Scientist: The target is an SRPBCC family protein from Flavobacterium: MKVTSLQINSFTYSLLHKVNAKILEWDLEPLVGKALYSKHHSAGYLELKMYFDKQSEYSKNEIIWNIPDYPIAIETINYKLEIQDGLSAFIKYMSALRGESVYLTFEINDIAFDITSTMKRPFENATIYALISCFDKETIPFSEERIKGMKDTTAWLLERNELF

The starting minibinder is: DDDDDDDDDEDDEEELLFAIAAFANVFMRRVRKFREFLRSGGPEDPEKARKMLESLEFLIEILFEAIRRYERRRRRRRR

Backbone model:
């Protein structure tokens, strides 16, 4: 996983600072985080689980996509690349903070789109928010009702877009 | 203004233009597919036609909103 670091909004990136102590204390046991990033005309939601896989034969970072493939969403939102960039930035951040190489498995277990998103790489920012949520649930609150609305709209559009 | 994070938009004009191009490309591809559908006897299935049109209408509304936002940000930077 190549880190193309620091293309994330500097405000979003600075929020990791709030959980520095918890990152340092973390024993790499499974943590679950979820978050909605929502700023002017851009929104993305995701839920992830992260841990060190003690059974791995090789030291490596890995993403497991436990979500359906959304090809139509890919045309307007490159969510996989955005998530990969956020996770890479976090790995680099955490490794620098702890002073050691860190190898994590990330399970992406849920996402929701606002397909009207026009800027701000919503899933890159949502990834950072979700990672912070692994350590501090109160930093960035969100409405579950809004997540449901986003999913309902996406399902409505995917049904129609498959007809093309 | 000290609320830059909510209106952090100076470099965002270029991202908005990129998004406008992306939505326009998707819209045009689907218009072509809809035309093919109509030429192949598609009007015999009006429910499918309606759903395809709803998708096109949704995309064009998104595109117009993105253009409006791009123009608004340009004006705000020049005030």
């Amino acid at each position: 996983m190549k880190v193309t670091s620091l293309q994330i909004n500097s405000f979003t990136y600075s929020l990791l600072h709030k959980v520095n102590a918890k990152i340092l204390e973390w024993d790499l046991e499974p943590l679950v985080g979820k978050a909605l990033y929502s700023k002017h005309h851009s929104a993305g939601y995701l839920e992830l689980k992260m841990y060190f896989d003690k059974q791995s034969e090789y030291s490596k970072n890995e993403i497991i996509w436990n979500i359906p493939d959304y090809p139509i969403a890919i045309e307007t939102i490159n969510y996989k690349l955005e998530i990969q960039d956020g996770l890479s930035a976090f790995i680099k951040y955490m490794s620098a903070l702890r002073g050691e190489s860190v190898y994590l498995t990330f399970e992406i277990n849920d996402i929701a789109f606002d397909i009207t998103s026009t800027m701000k790489r919503p899933f890159e920012n949502a990834t950072i928010y979700a990672l912070i949520s692994c350590f501090d649930k109160e930093t960035i609150p969100f409405s579950e009702e809004r997540i449901k609305g986003m999913k309902d709209t996406t399902a409505w559009l995917l049904e129609r877009n498959e007809l093309f | 203004d000290d609320d830059d994070d909510d209106d952090d938009d100076e470099d965002d004009e270029e991202e908005l233009l990129f998004a406008i191009a992306a939505f326009a490309n998707v819209f045009m591809r689907r218009v072509r597919k809809f035309r093919e559908f109509l030429r192949s006897g598609g009007p015999e299935d009006p429910e499918k036609a309606r759903k395809m049109l709803e998708s096109l209408e949704f995309l064009i509304e998104i595109l117009f909103e993105a253009i409006r936002r791009y123009e608004r940000r340009r004006r705000r930077r020049r005030r």

Colleague: The structures and outcomes here are all computed predictions, not measurements.

Scientist: Take E15L with A66L. Binder Glu15 rests on target Met119 and hydrogen-bonds to the Lys120 backbone; binder Ala66 grazes target Thr118. Should these mutations go into affinity maturation?

Colleague: No; they seem to undermine predicted binding, and no reliable pose emerges. Leucine's side chain cannot hydrogen-bond, which may matter at position 15.

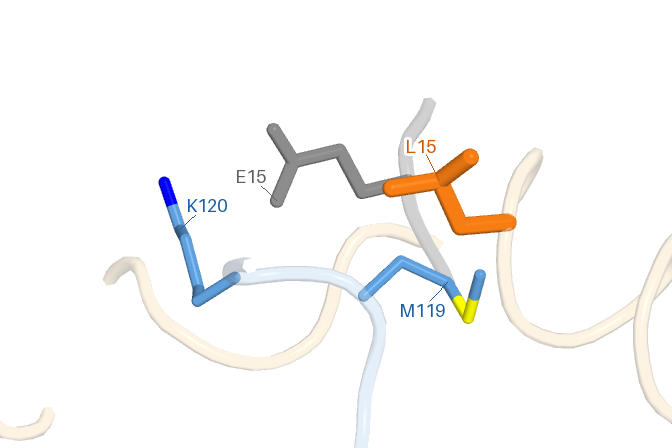
E15L beside target Met119 and Lys120, with the old side chain gray, the new one orange and target residues blue. Only one of the repeated predictions is pictured each time, with dashes for its possible hydrogen bonds; the text follows the consensus of the predictions, so the two can differ.

Scientist: Arg29 and Arg30 both salt-bridge to target Glu75, and Arg30 also contacts Asn161 and Phe164. True or false: R29E with R30E would cost binding.

Colleague: True, predicted binding drops, with no dependable placement. Two carboxylates facing Glu75 probably turn attraction into repulsion.

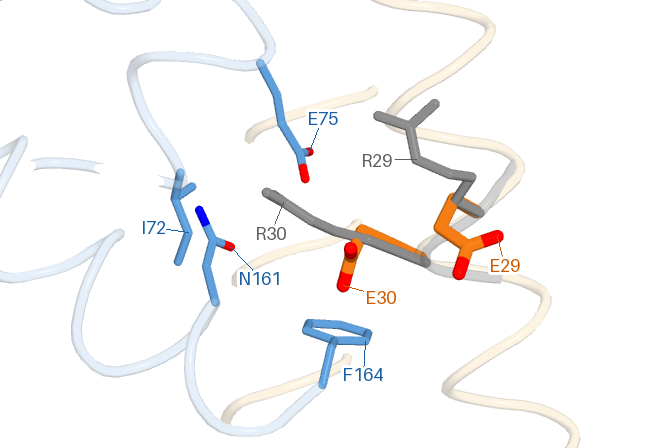
R29E and R30E overlaid on the incumbent's pose, near target Glu75, Asn161 and Phe164.

Scientist: Would you expect D7A with R29Q to destabilise the complex? Asp7 has no steady partner, while Arg29 pairs with target Glu75.

Colleague: No, predicted stability stays about the same. Gln29 only brushes Glu75, and binder Asp9 replaces Asp8 opposite target Lys120. Arg29's salt bridge looks dispensable, perhaps because Arg30 remains.

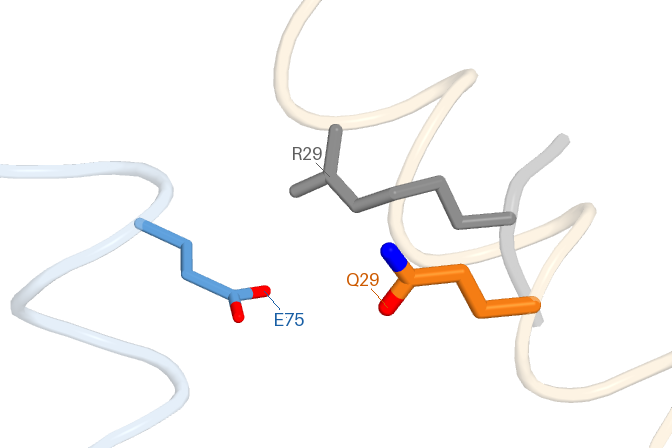
R29Q beside target Glu75.

Scientist: Classify the mutant with E15D, F34W and L56F. Glu15 holds target Met119 and Lys120, Phe34 skims target Phe164, and Leu56 leans against it.

Colleague: Affinity-reducing, as predicted, without a trustworthy pose. Aspartate may be too short for the backbone hydrogen bond, or the larger rings may crowd Phe164.

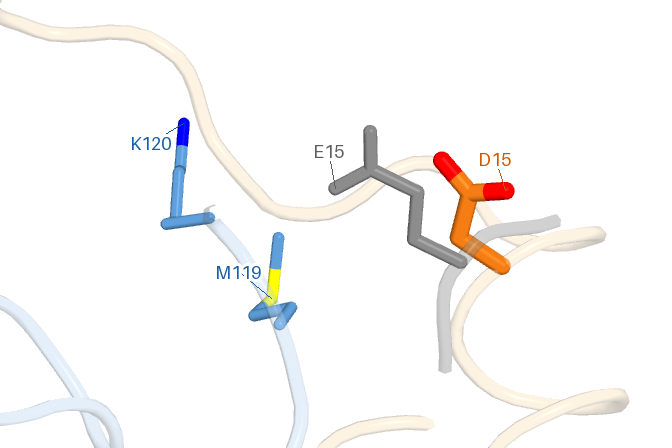
E15D overlaid on the incumbent's pose, near target Met119 and Lys120.

Scientist: Are D6E, D12S and K48L worth keeping? Asp6 has no regular contact, Asp12 touches target Met119 and pairs with Lys120, and Lys48 lies against target Leu163.

Colleague: No; predicted binding suffers and the pose is uncertain. Contacts at both ends of the interface are at stake, so the cause is unclear.

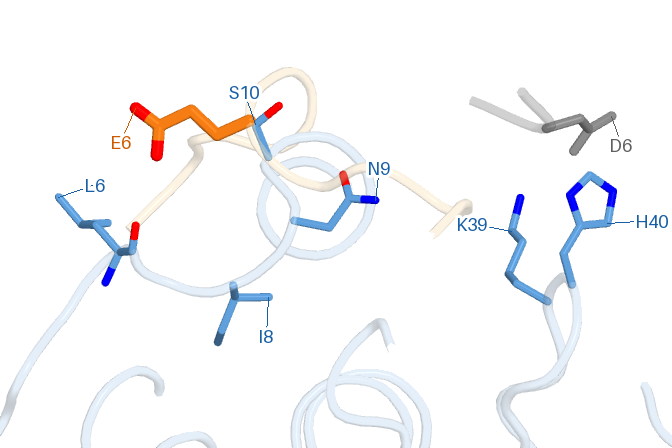
D6E overlaid on the incumbent's pose, with target Asn9, Ser10, Lys39 and His40.

Scientist: Arg30 reaches target Glu75, Asn161 and Phe164; Phe58 sits against target Ile115, Thr153, Trp156 and Leu157. True or false: R30K with F58Y would weaken binding.

Colleague: False; predicted binding is retained, and the incumbent stays. Lys30 keeps Asn161 and Phe164 but loses the salt bridge, while Tyr58 keeps all but Thr153. Similar side chains apparently preserve enough packing.

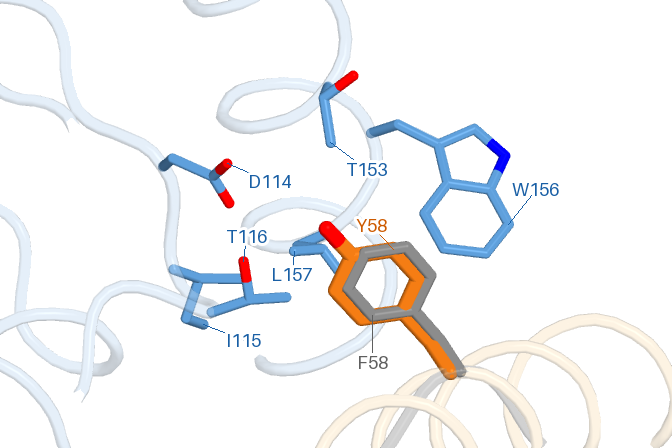
F58Y among target Ile115, Thr153, Trp156 and Leu157.

Scientist: Would A19V, K51M and E65Q destabilise the complex? Ala19 touches target Thr118, Lys51 pairs with target Glu159 and lies along Arg160 and Leu163, and Glu65 has no steady partner.

Colleague: No, modelled stability barely changes. Val19 still meets Thr118, Gln65 grazes Thr116, and Met51 lies against all three of lysine's partners. A long side chain may matter more there than charge.

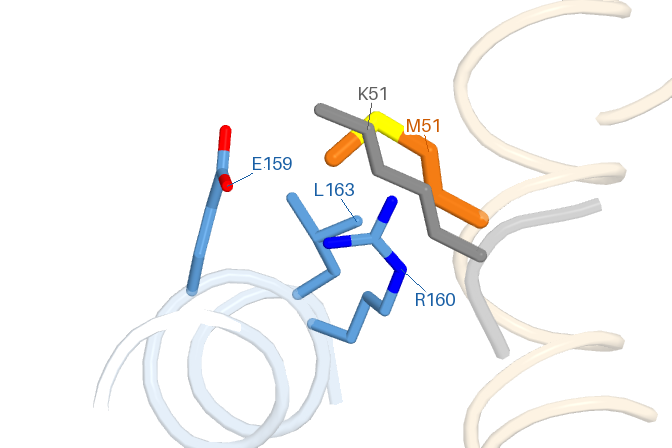
K51M beside target Glu159, Arg160 and Leu163.

Scientist: How would you classify F58L with I62S? Phe58 covers the target patch around Trp156, and Ile62 rests on target Thr116.

Colleague: Predicted to reduce affinity, with no convincing placement. Both side chains shrink, and losing the ring plausibly leaves that hydrophobic patch poorly covered.

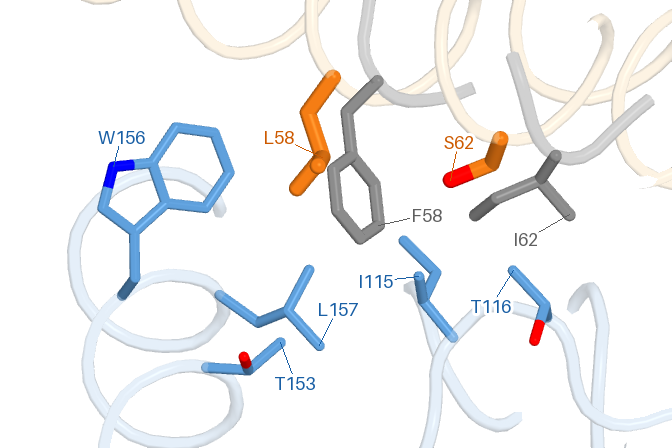
F58L and I62S near target Ile115, Thr116, Trp156 and Leu157.

Scientist: Should D6L and R30K go forward? Asp6 lacks a partner; Arg30 engages target Glu75, Asn161 and Phe164.

Colleague: Optional; predicted binding seems unaffected, so the starting design remains the incumbent. Leu6 finds no partner, and Lys30 keeps only Phe164, suggesting that arginine's polar contacts can be spared.

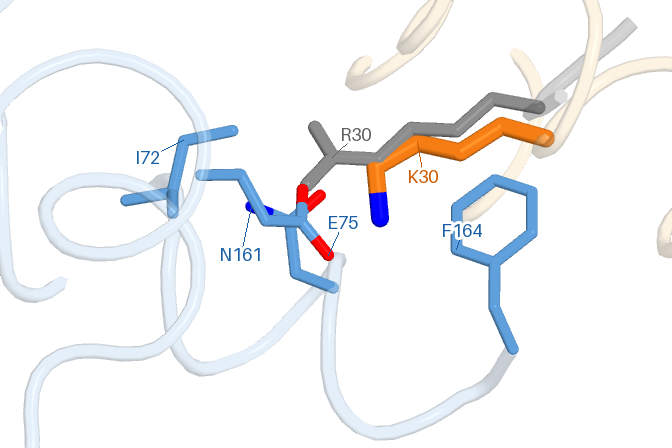
R30K near target Glu75, Asn161 and Phe164.

Scientist: Asp12 meets target Met119 and Lys120, and Lys48 meets target Leu163. True or false: D12S with K48Q would cost binding.

Colleague: True, predicted binding falls, and the pose is unresolved. Both mutants carrying D12S also replace Lys48, so either position could be responsible.

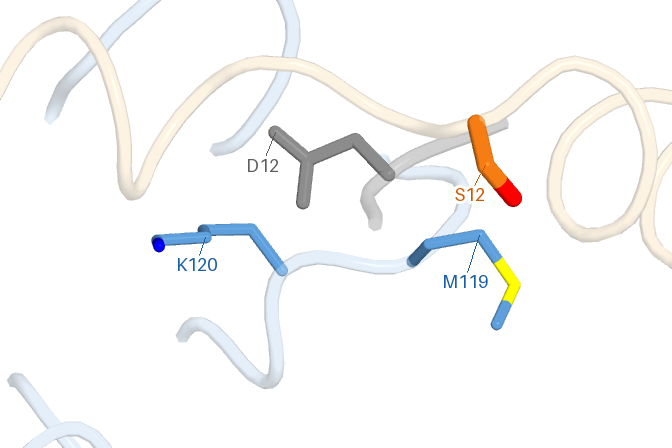
D12S beside target Met119 and Lys120.

Scientist: Would you expect F23I with F58Y to destabilise the complex? Phe23 lies on target Thr76, and Phe58 on the Trp156 patch.

Colleague: Yes, it is predicted to be less stable, with no reliable pose. Tyr58 is tolerated alongside R30K, so suspicion falls on Ile23, whose branched side chain may not replace a flat ring.

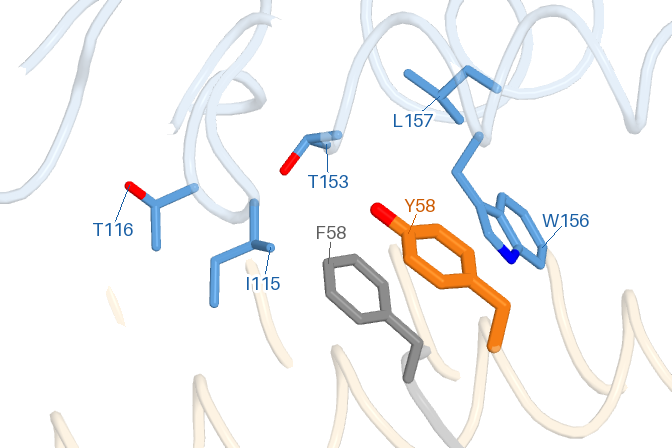
F58Y with target Ile115, Trp156 and Leu157.

Scientist: Classify D12E, S55L and E65F together. Asp12 contacts target Met119 and Lys120, Ser55 hydrogen-bonds to target Asn161 and touches Phe164, and Glu65 has no steady contact.

Colleague: Strongly affinity-enhancing in the prediction; this becomes the incumbent. Leu55 nestles among target Ile72, Arg160, Asn161 and Phe164, while binder Phe23 gains Ile115 and Val26 gains Ile72. Glu12 keeps Met119 without the salt bridge, and Phe65 has no steady partner. Leucine filling space that serine leaves open is a plausible explanation, though no mutant isolates it.

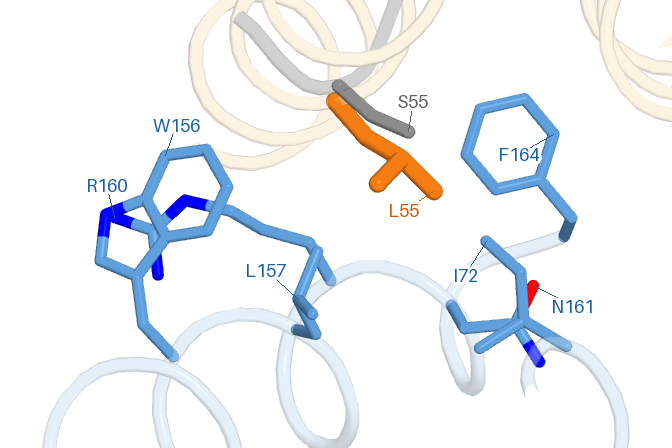
S55L among target Ile72, Arg160, Asn161 and Phe164.

Scientist: Should I62A and A66L join them? Ile62 rests on target Thr116, and Ala66 now has no regular contact.

Colleague: Yes; they seem to boost predicted binding, giving a new incumbent. Both new residues only skim Thr116, but binder Arg69 gains a hydrogen bond to its backbone. Moving bulk one turn along the helix may let it settle better against that loop. A66L's earlier poor showing may therefore reflect E15L or the different background.

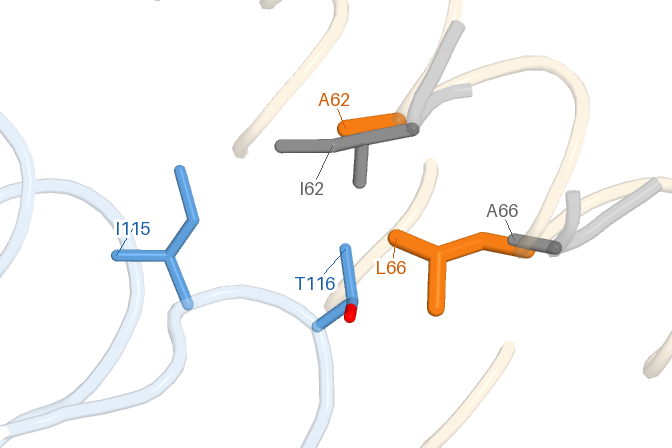
I62A and A66L beside target Ile115 and Thr116.

Scientist: Leu55 sits between target Ile72 and Phe164; Phe58 touches target Ile115, Trp156 and Leu157. True or false: L55F with F58L would cost binding.

Colleague: True, and the predicted loss is large. Phe55 adds Leu157 to its contacts, but Leu58 loses Ile115, and binder Lys51 comes close to the likewise positive target Arg160. The ring may be oversized at 55 and missed at 58.

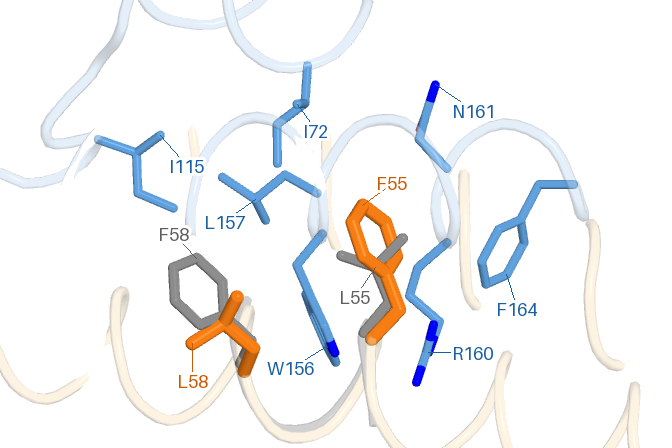
L55F and F58L among target Ile72, Ile115, Trp156, Leu157 and Phe164.

Scientist: Would E54P with L55I destabilise the complex? Glu54 touches target Trp156 and salt-bridges to Arg160; Leu55 occupies the site by Ile72 and Phe164.

Colleague: Yes, severely, according to the prediction, and no credible pose remains. Proline removes the charge and probably distorts the second helix, while isoleucine branches nearer the backbone and may fit less well.

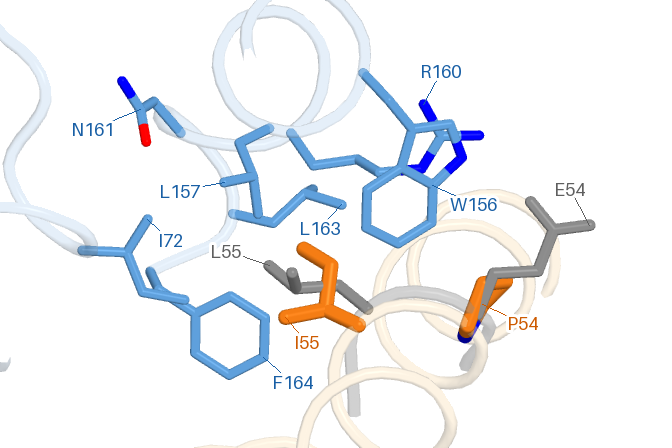
E54P and L55I overlooking target Ile72, Trp156, Arg160 and Phe164.

Scientist: Classify F58Y with R79Q. Phe58 lies against target Ile115, Trp156 and Leu157; terminal Arg79 has no steady partner.

Colleague: Predicted to enhance affinity, so this becomes the incumbent. Tyr58 keeps the same partners, Gln79 has none, and Lys51 approaches target Arg160. These contacts don't explain the gain, and tyrosine brings no evident benefit in the earlier mutants.

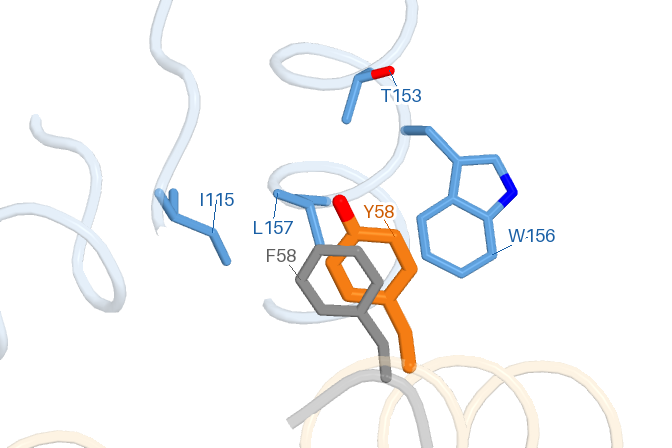
F58Y against target Ile115, Trp156 and Leu157.

Scientist: Should L16I, A19K and R30N go in? Leu16 rests on target Met119, Ala19 grazes Thr118, and Arg30 engages Glu75, Asn161 and Phe164.

Colleague: No; they seem to undermine predicted binding. Ile16 shifts to Thr118, Lys19 hydrogen-bonds to the target backbone at Thr76 and Ser117, and Asn30 keeps only Phe164. Binder Asp11 picks up Lys120, but Glu15 loses both its contacts. Since Lys30 sheds the same contacts harmlessly, rearrangement along the Met119 loop may be the greater cost.

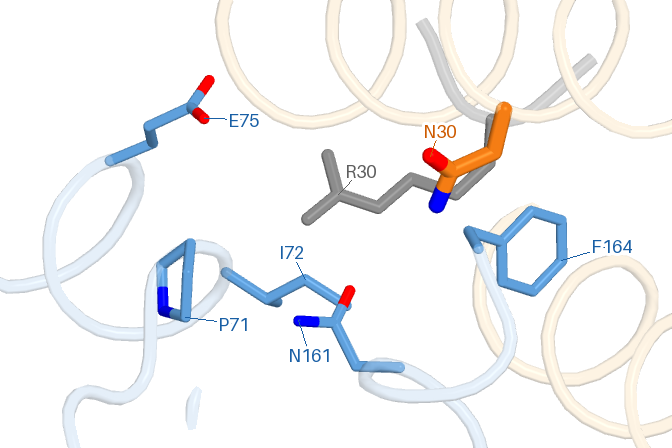
R30N near target Glu75, Asn161 and Phe164.

Scientist: Which design comes out best?

Colleague: The one carrying D12E, S55L, F58Y, I62A, E65F, A66L and R79Q, with a confidently modelled interface and far better predicted binding than the start: DDDDDDDDDEDEEEELLFAIAAFANVFMRRVRKFREFLRSGGPEDPEKARKMLELLEYLIEALFFLIRRYERRRRRRRQ

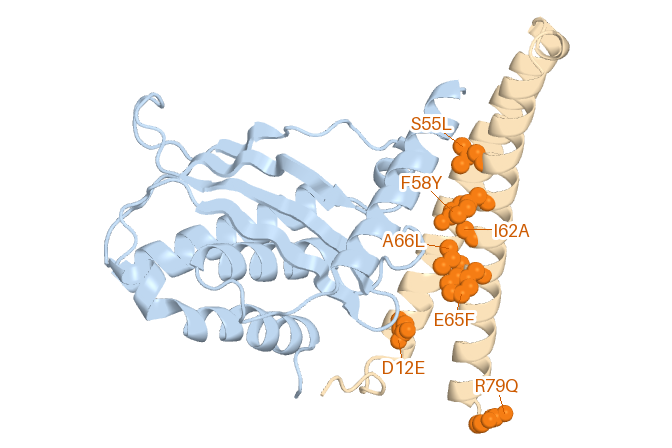
The final complex, with the target pale blue, the binder pale orange and side chains that differ from the start as orange spheres.

Scientist: What does this target want from a binder?

Colleague: The predictions favor a hydrophobic centre on the second helix: leucine at 55 between target Ile72 and Phe164, and an aromatic ring at 58 against Ile115, Trp156 and Leu157. Binder Met52 and Leu56 also cover Phe164, and Glu54 pairs with target Arg160. Further along, they favor small Ala62, with Phe65 and Leu66 against target Thr116 and Arg69 bonding to its backbone.

On the first helix, they favor keeping Glu15 and Leu16 at the target's Met119 loop, Phe23 against Thr76 and Ile115, and some positive charge near Glu75, although individual salt bridges from 29, 30 and 51 look expendable.

They disfavor a pair of acids facing Glu75, proline within the second helix, leucine at 58, and serine at 12 combined with replacing Lys48. Every mutation comes with others, so these preferences for individual positions remain inferences.